# Shaping a minibinder against PaaJ

The binder covers a surface made largely of loops, with neighbouring stretches of helix and strand, on phenylacetate-CoA oxygenase subunit PaaJ from Bacteroidota. Nonpolar side chains lie there among charged groups and exposed backbone, facing two helices of the 63-residue minibinder.

Target sequence: MDTIKAIYASLEKVMDPEIPVLNVLEMGMITDVQQDEKGIHIKMIPTFSACPAISVIRQSISDTVSKDLHLPVEVSVDAAIQWNSNRLTETAKEKLRGFGIAAPPVHHGEIEADMLLHVTCPHCGSDNTFMRSPFGATLCRAMHFCRQCGMMFEQFKPLT

Starting binder: NMTEPETRRDFLRRAGDLERQLDAALKRAGNAPTPEVKRVLRQIFRLFAEYNRLMHAHAVANQ

Co-folded model of the target and the binder:
Amino acid sequence: MDTIKAIYASLEKVMDPEIPVLNVLEMGMITDVQQDEKGIHIKMIPTFSACPAISVIRQSISDTVSKDLHLPVEVSVDAAIQWNSNRLTETAKEKLRGFGIAAPPVHHGEIEADMLLHVTCPHCGSDNTFMRSPFGATLCRAMHFCRQCGMMFEQFKPLT
Amino acid sequence: NMTEPETRRDFLRRAGDLERQLDAALKRAGNAPTPEVKRVLRQIFRLFAEYNRLMHAHAVANQ
Repeated sequence: MDTIKAIYASLEKVMDPEIPVLNVLEMGMITDVQQDEKGIHIKMIPTFSACPAISVIRQSISDTVSKDLHLPVEVSVDAAIQWNSNRLTETAKEKLRGFGIAAPPVHHGEIEADMLLHVTCPHCGSDNTFMRSPFGATLCRAMHFCRQCGMMFEQFKPLT
Repeated sequence: NMTEPETRRDFLRRAGDLERQLDAALKRAGNAPTPEVKRVLRQIFRLFAEYNRLMHAHAVANQ
């Protein structure tokens, strides 16, 4: 079995502590995976809200991968890549919607106000929604109301 | 140079100010996307982008 493929399979088990239905790969937190004579070397980046928990997430990656692969694991922060919301996978966005959270739209390096204001309801699919608060359960979320189905829902905010 | 906790405190203060501004603008607008609401939202996402950049830099420096 390909060792790199096995490392990625192991990483699928490492969940984001804030949004536990998503793993670190779906969140777009992994930027490089390599193996050499000294072991496994993983580069990761924190999300906006995960930065205070970065040491916990790094340790979880190290523990999970080293247990599964029986090799030493080094996890470092990638200085060259900053997290942005386009790094969420399509699988992640589907899981967010299934969890009742509107997924961020793809942006082109600049966030337009309409991306925060024109949000499709994840419960009923209506666009007849409005923002109630720029903050939800966490700083990375916003609160919205759907006029069609009457549900409050969160948006995962786009971020550059 | 601000430390990581100082950066976080400054961000939370500024975010709280912008949240109050947006809440007032939304109330004046009846939750409509007026130019005032859009202006405050642009300030919020610029603040978030700034914080994301600074916290990434702290993570790199502290590893």

All structures and binding effects here are computed predictions, presumably reasonable guesses, and none is a measurement. Each variant is made from and compared with the working design, meaning the best so far.

## 1. Position 51

Q: Is there any binding benefit from mutating tyrosine 51 to leucine?

A: Neither benefit nor harm is predicted. Both residues rest against the target's Phe48 from the binder's second helix, suggesting that this contact does not require an aromatic partner. Tyr51 stays.

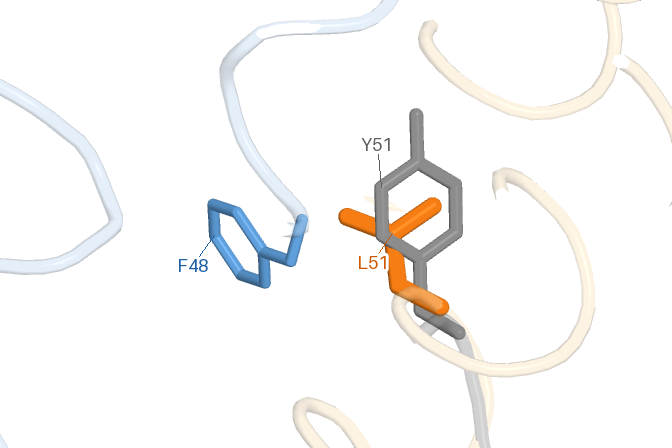
Tyrosine 51 to leucine beside target Phe48, with the old side chain gray, the new one orange and target residues blue. Only one of the repeated predictions is pictured each time, with dashes for its possible hydrogen bonds; the text follows the consensus of the predictions, so the two can differ.

## 2. Position 19

Q: Would you expect glutamate 19 to isoleucine to loosen the binder's hold?

A: No, the predicted hold is about the same. This first-helix position still meets the target's Pro134 and Phe135. A nonpolar residue might suit those rings, but contacts shift elsewhere, including loss of the salt bridge from binder Lys38 to target Asp114. The mutation is not kept.

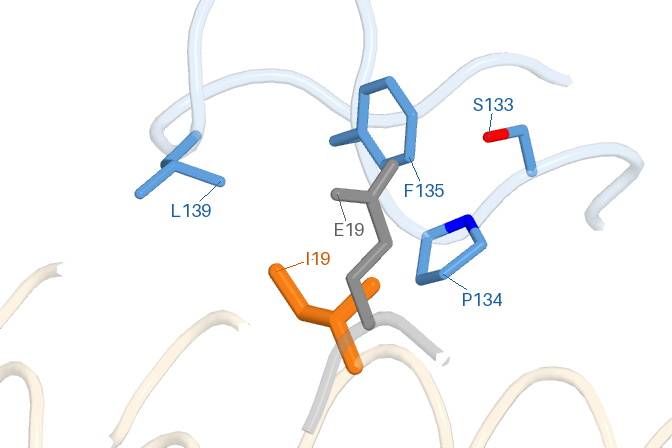
Glutamate 19 to isoleucine, with target Pro134 and Phe135.

## 3. Position 45

Q: Compared with the working design, does phenylalanine 45 to lysine improve binding?

A: No, predicted binding declines. On the second helix, phenylalanine lies across the target's Ile111, Glu112, Ala113 and Leu116, whereas lysine retains only Ile111. A flexible, charged side chain probably covers this largely nonpolar patch poorly. The mutation is dropped.

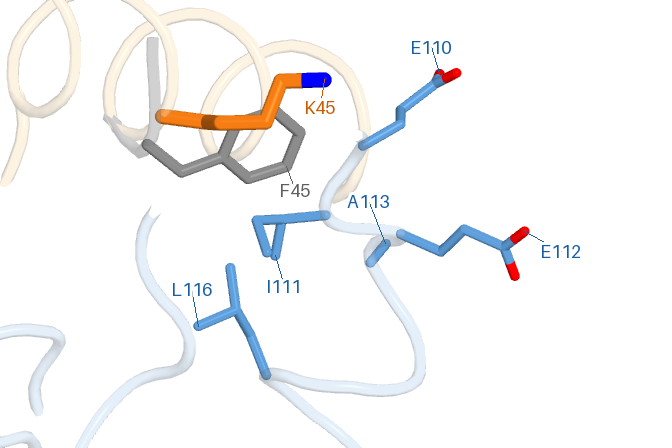
Phenylalanine 45 to lysine, with target Ile111, Glu112, Ala113 and Leu116.

## 4. Position 19

Q: Is glutamate 19 to aspartate worth making?

A: Not for binding, where little change is expected. Aspartate shortens the side chain by one carbon but preserves both the negative charge and the contacts with target Pro134 and Phe135. The working design stands.

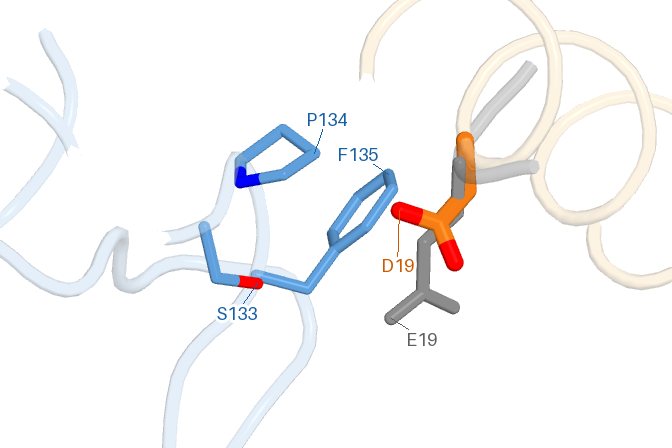
Glutamate 19 to aspartate, near target Ser133, Pro134 and Phe135.

## 5. Position 63

Q: Is glutamine 63 to leucine expected to increase affinity?

A: No, a decrease is expected. At the binder's C-terminus, glutamine touches target Val77 and hydrogen-bonds to its backbone. Leucine touches target Ser76 and Val77, but its side chain cannot form that bond, which may explain the decline. Gln63 stays.

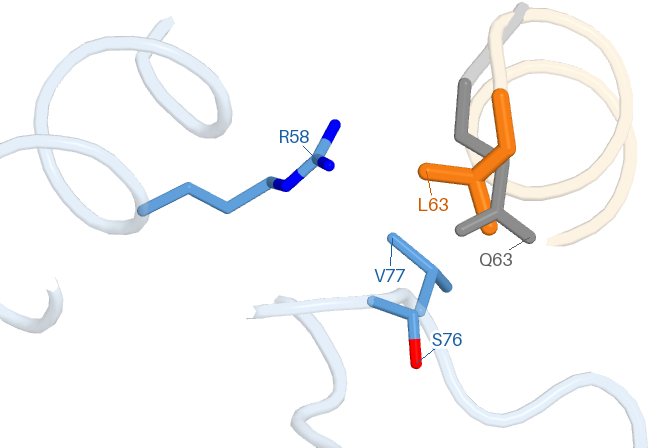
Glutamine 63 to leucine, with target Arg58, Ser76 and Val77.

## 6. Position 12

Q: If we mutate leucine 12 to methionine, does the binder hold on any differently?

A: Not really; the modelled hold is much as before. Leucine only grazes target Leu139 from the first helix, while the longer methionine settles against it. The fuller contact brings no evident advantage, so Leu12 remains.

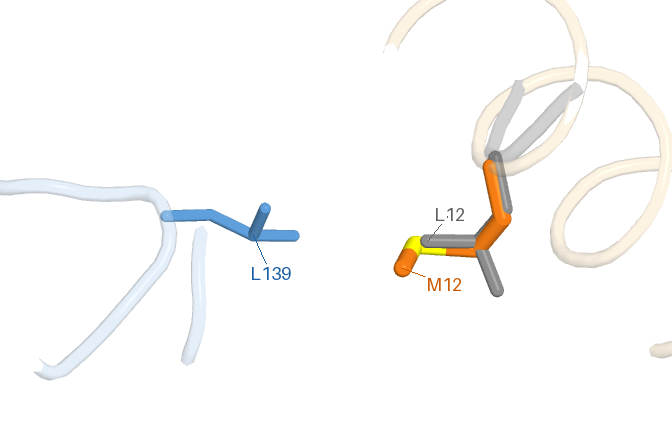
Leucine 12 to methionine, beside target Leu139.

## 7. Position 4

Q: Does binding benefit from glutamate 4 to isoleucine?

A: No gain or loss is predicted. Near the start of the first helix, glutamate brushes target Cys51, and isoleucine makes no lasting target contact. Its nonpolar surface apparently finds no partner, and the mutation is set aside.

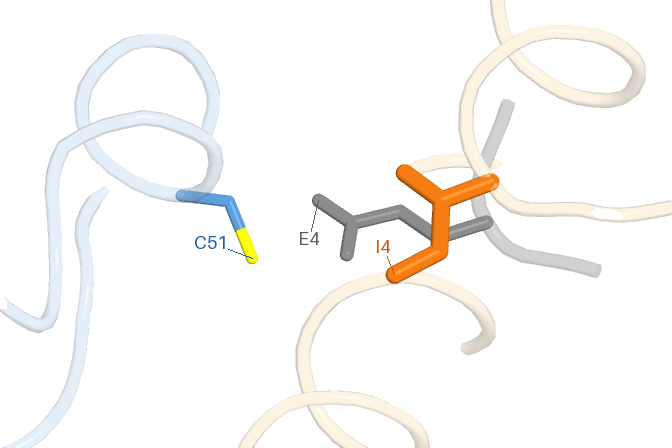
Glutamate 4 to isoleucine, with target Cys51.

## 8. Position 4

Q: Would glutamate 4 to histidine loosen the binder's grip?

A: No, the computed grip is essentially unchanged. Histidine, like glutamate, scarcely reaches target Cys51. Acidic, aliphatic and aromatic residues fare alike here, suggesting a peripheral position. Glu4 stays.

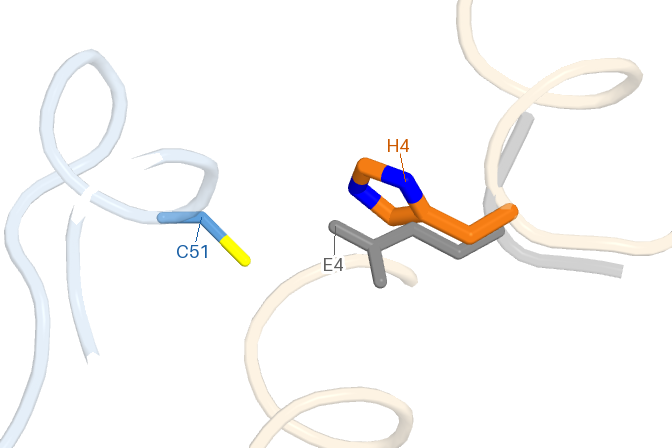
Glutamate 4 to histidine, with target Cys51.

## 9. Position 60

Q: Does the valine 60 to phenylalanine variant bind better than the working design?

A: No, predicted binding falls sharply. Valine, late in the second helix, sits against target Ala79, and phenylalanine reaches target Val77 as well. The contacts alone do not explain so large a loss, though the ring may be too bulky for this spot. Val60 is retained.

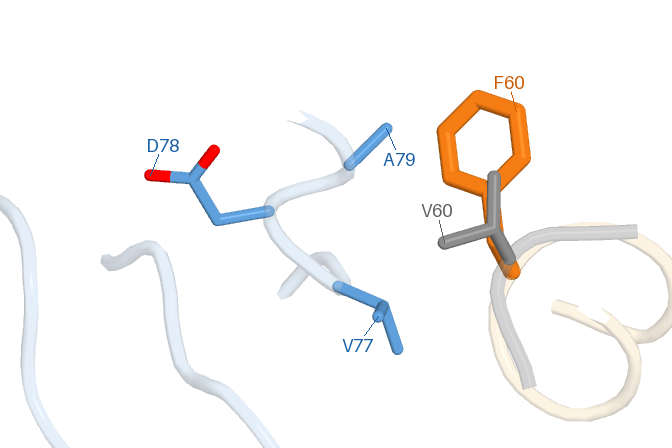
Valine 60 to phenylalanine, with target Val77, Asp78 and Ala79.

## 10. Position 49

Q: Is alanine 49 to asparagine worthwhile?

A: Not for binding, which is expected to stay level. From the second helix, alanine skims the target's Gln82, Leu159 and Thr160, and asparagine skims only Leu159 and Thr160. The binder's nearby Phe45 and Phe48 exchange some partners without apparent net benefit. Ala49 stays.

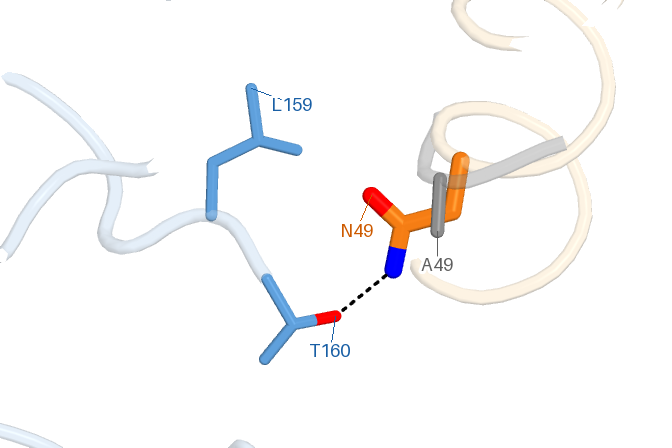
Alanine 49 to asparagine, near target Leu159 and Thr160.

## 11. Position 19

Q: Should we expect glutamate 19 to alanine to raise affinity?

A: Yes, an increase is expected. Alanine keeps the contact with target Phe135 but loses target Pro134 in this model, so no added contact explains the gain. Since isoleucine and aspartate make little difference, a very small, helix-favoring residue may simply fit best against these rings. Ala19 enters the working design.

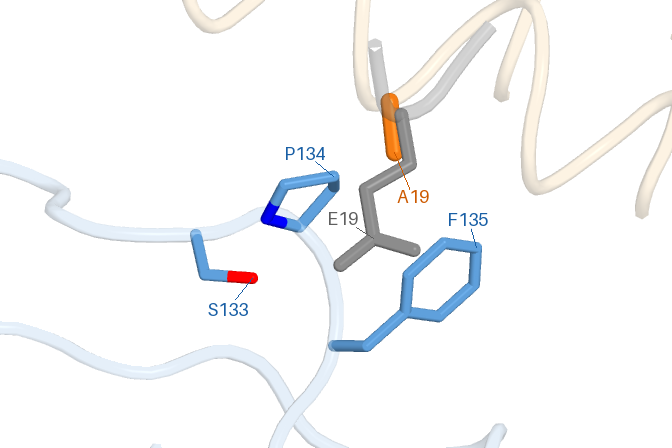
Glutamate 19 to alanine, with target Ser133, Pro134 and Phe135.

## 12. Position 44

Q: If we swap isoleucine 44 to leucine, does the hold change?

A: Not appreciably, according to the prediction. Both isomers lean on target Pro134 from the second helix, offering similar nonpolar bulk with different branching. Ile44 remains.

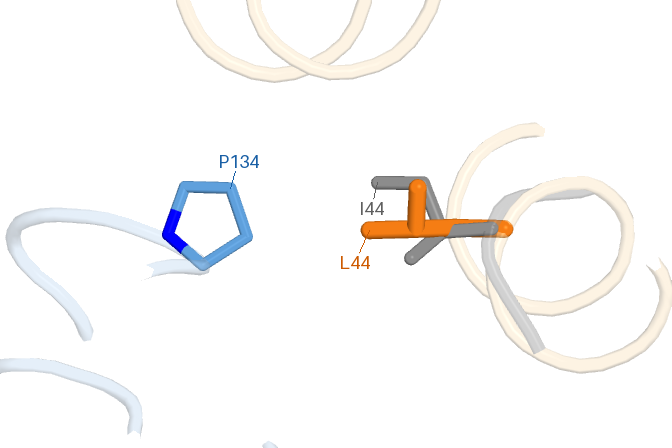
Isoleucine 44 to leucine, beside target Pro134.

## 13. Position 56

Q: Is any binding gained from histidine 56 to phenylalanine?

A: None; it is a predicted liability. This second-helix histidine hydrogen-bonds to the backbone of target Asp78 and Ile81 while touching Ala79 and Gln82. Phenylalanine contacts the target's Pro46, Ala79, Ile81 and Gln82, but lacks ring nitrogens for hydrogen bonding. Broader packing apparently cannot replace those bonds, and His56 stays.

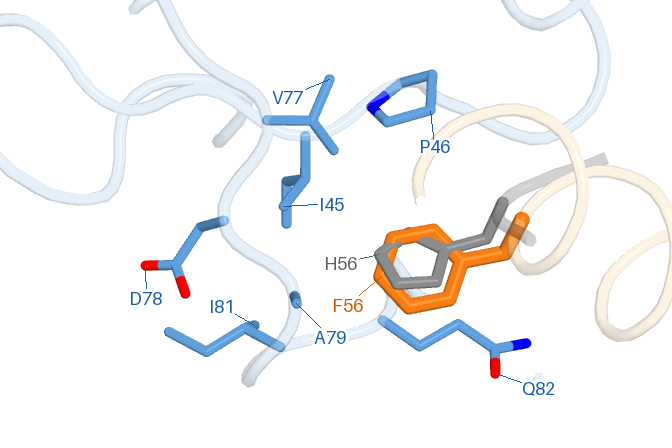
Histidine 56 to phenylalanine, with target Pro46, Asp78, Ala79, Ile81 and Gln82.

## 14. Position 45

Q: Would you expect phenylalanine 45 to isoleucine to weaken the hold?

A: No, the predicted hold tightens. In the working design, phenylalanine meets target Ile111, Ala113 and Leu116. Isoleucine gives up Ala113, while binder Leu41 gains target Leu116 and binder His56 gains target Ile81. A more compact nonpolar residue may let the helix seat better. Ile45 joins Ala19 in the working design.

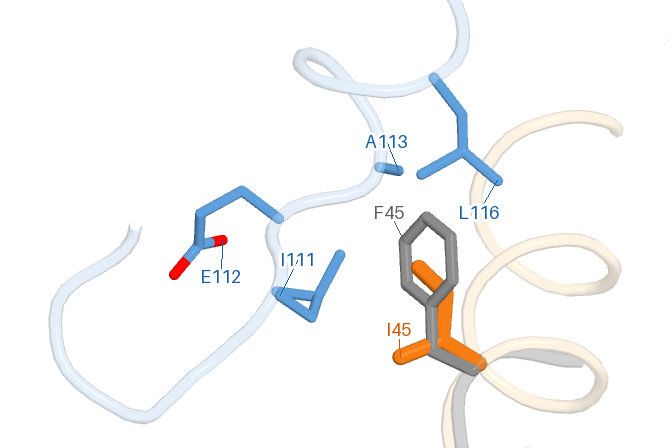
Phenylalanine 45 to isoleucine, with target Ile111, Ala113 and Leu116.

## 15. Position 45

Q: Does isoleucine 45 to tyrosine improve on the working design's binding?

A: No, computed binding declines. Tyrosine keeps target Ile111 and Leu116, adds Glu112 and hydrogen-bonds to the Ile111 backbone. However, binder Asn52 loses contact with target Phe48. Restoring a large ring may cost more in fit than the new bond returns. Ile45 stays.

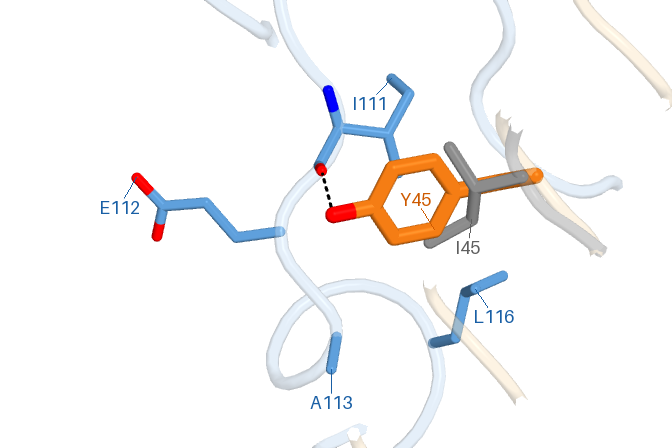
Isoleucine 45 to tyrosine, with target Ile111, Glu112 and Leu116.

## 16. Position 48

Q: Is it worth mutating the binder's phenylalanine 48 to aspartate?

A: Probably, yes: a gain in binding is predicted. The second-helix ring touches the target's Phe48, Phe135, Lys157 and Leu159. Aspartate lets go of Phe135 and Leu159, still meets target Phe48, and forms a salt bridge with Lys157. Pairing with that positive charge plausibly outweighs the lost nonpolar contact. Asp48 is kept.

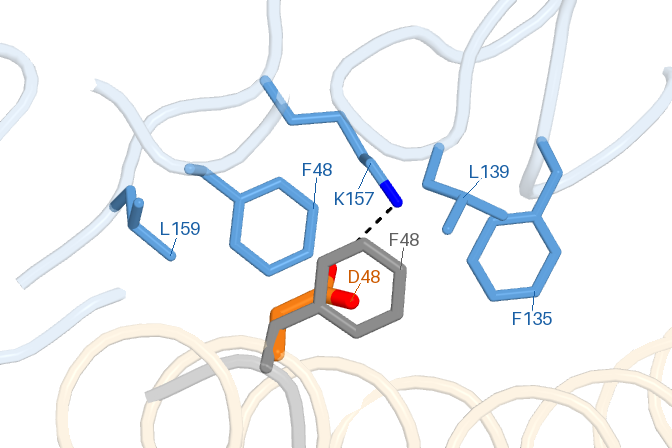
Binder phenylalanine 48 to aspartate, with target Phe48, Phe135, Lys157 and Leu159.

## What this target wants

The best design overall combines glutamate 19 to alanine, phenylalanine 45 to isoleucine and phenylalanine 48 to aspartate. It is predicted to bind far better than the starting binder, and its interface is modelled with confidence.

Final binder: NMTEPETRRDFLRRAGDLARQLDAALKRAGNAPTPEVKRVLRQIIRLDAEYNRLMHAHAVANQ

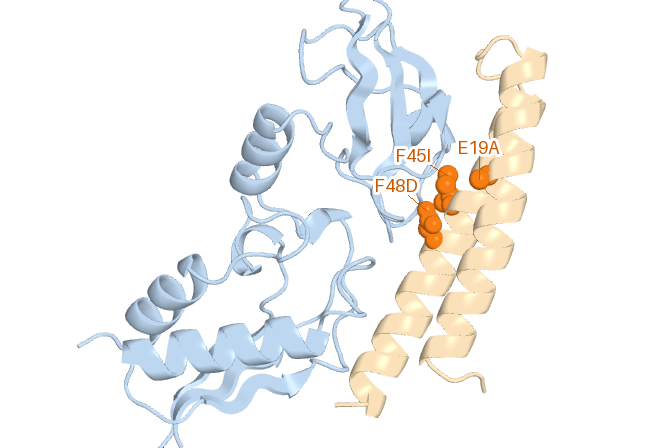
The final complex, with the target pale blue, the binder pale orange and the side chains of binder Ala19, Ile45 and Asp48 as orange spheres.

The predictions favor a small residue at binder position 19 beside target Pro134 and Phe135, a compact aliphatic one at 45 against target Ile111 and Leu116, and an acidic one at 48 opposite target Lys157. They also favor keeping the binder's His56 and Gln63, which hydrogen-bond to target backbone, and its modestly sized Val60. Binder Phe11, Leu41, Lys38 and Asn52 supply further nonpolar and polar contacts, though no variant tests them. The mutations at binder positions 4, 12, 44, 49 and 51 make little difference.

The predictions argue against lysine or an aromatic ring at 45, nonpolar replacements at 56 and 63, and especially phenylalanine at 60. On this surface, matching size, charge and hydrogen bonding appears to matter more than touching additional residues.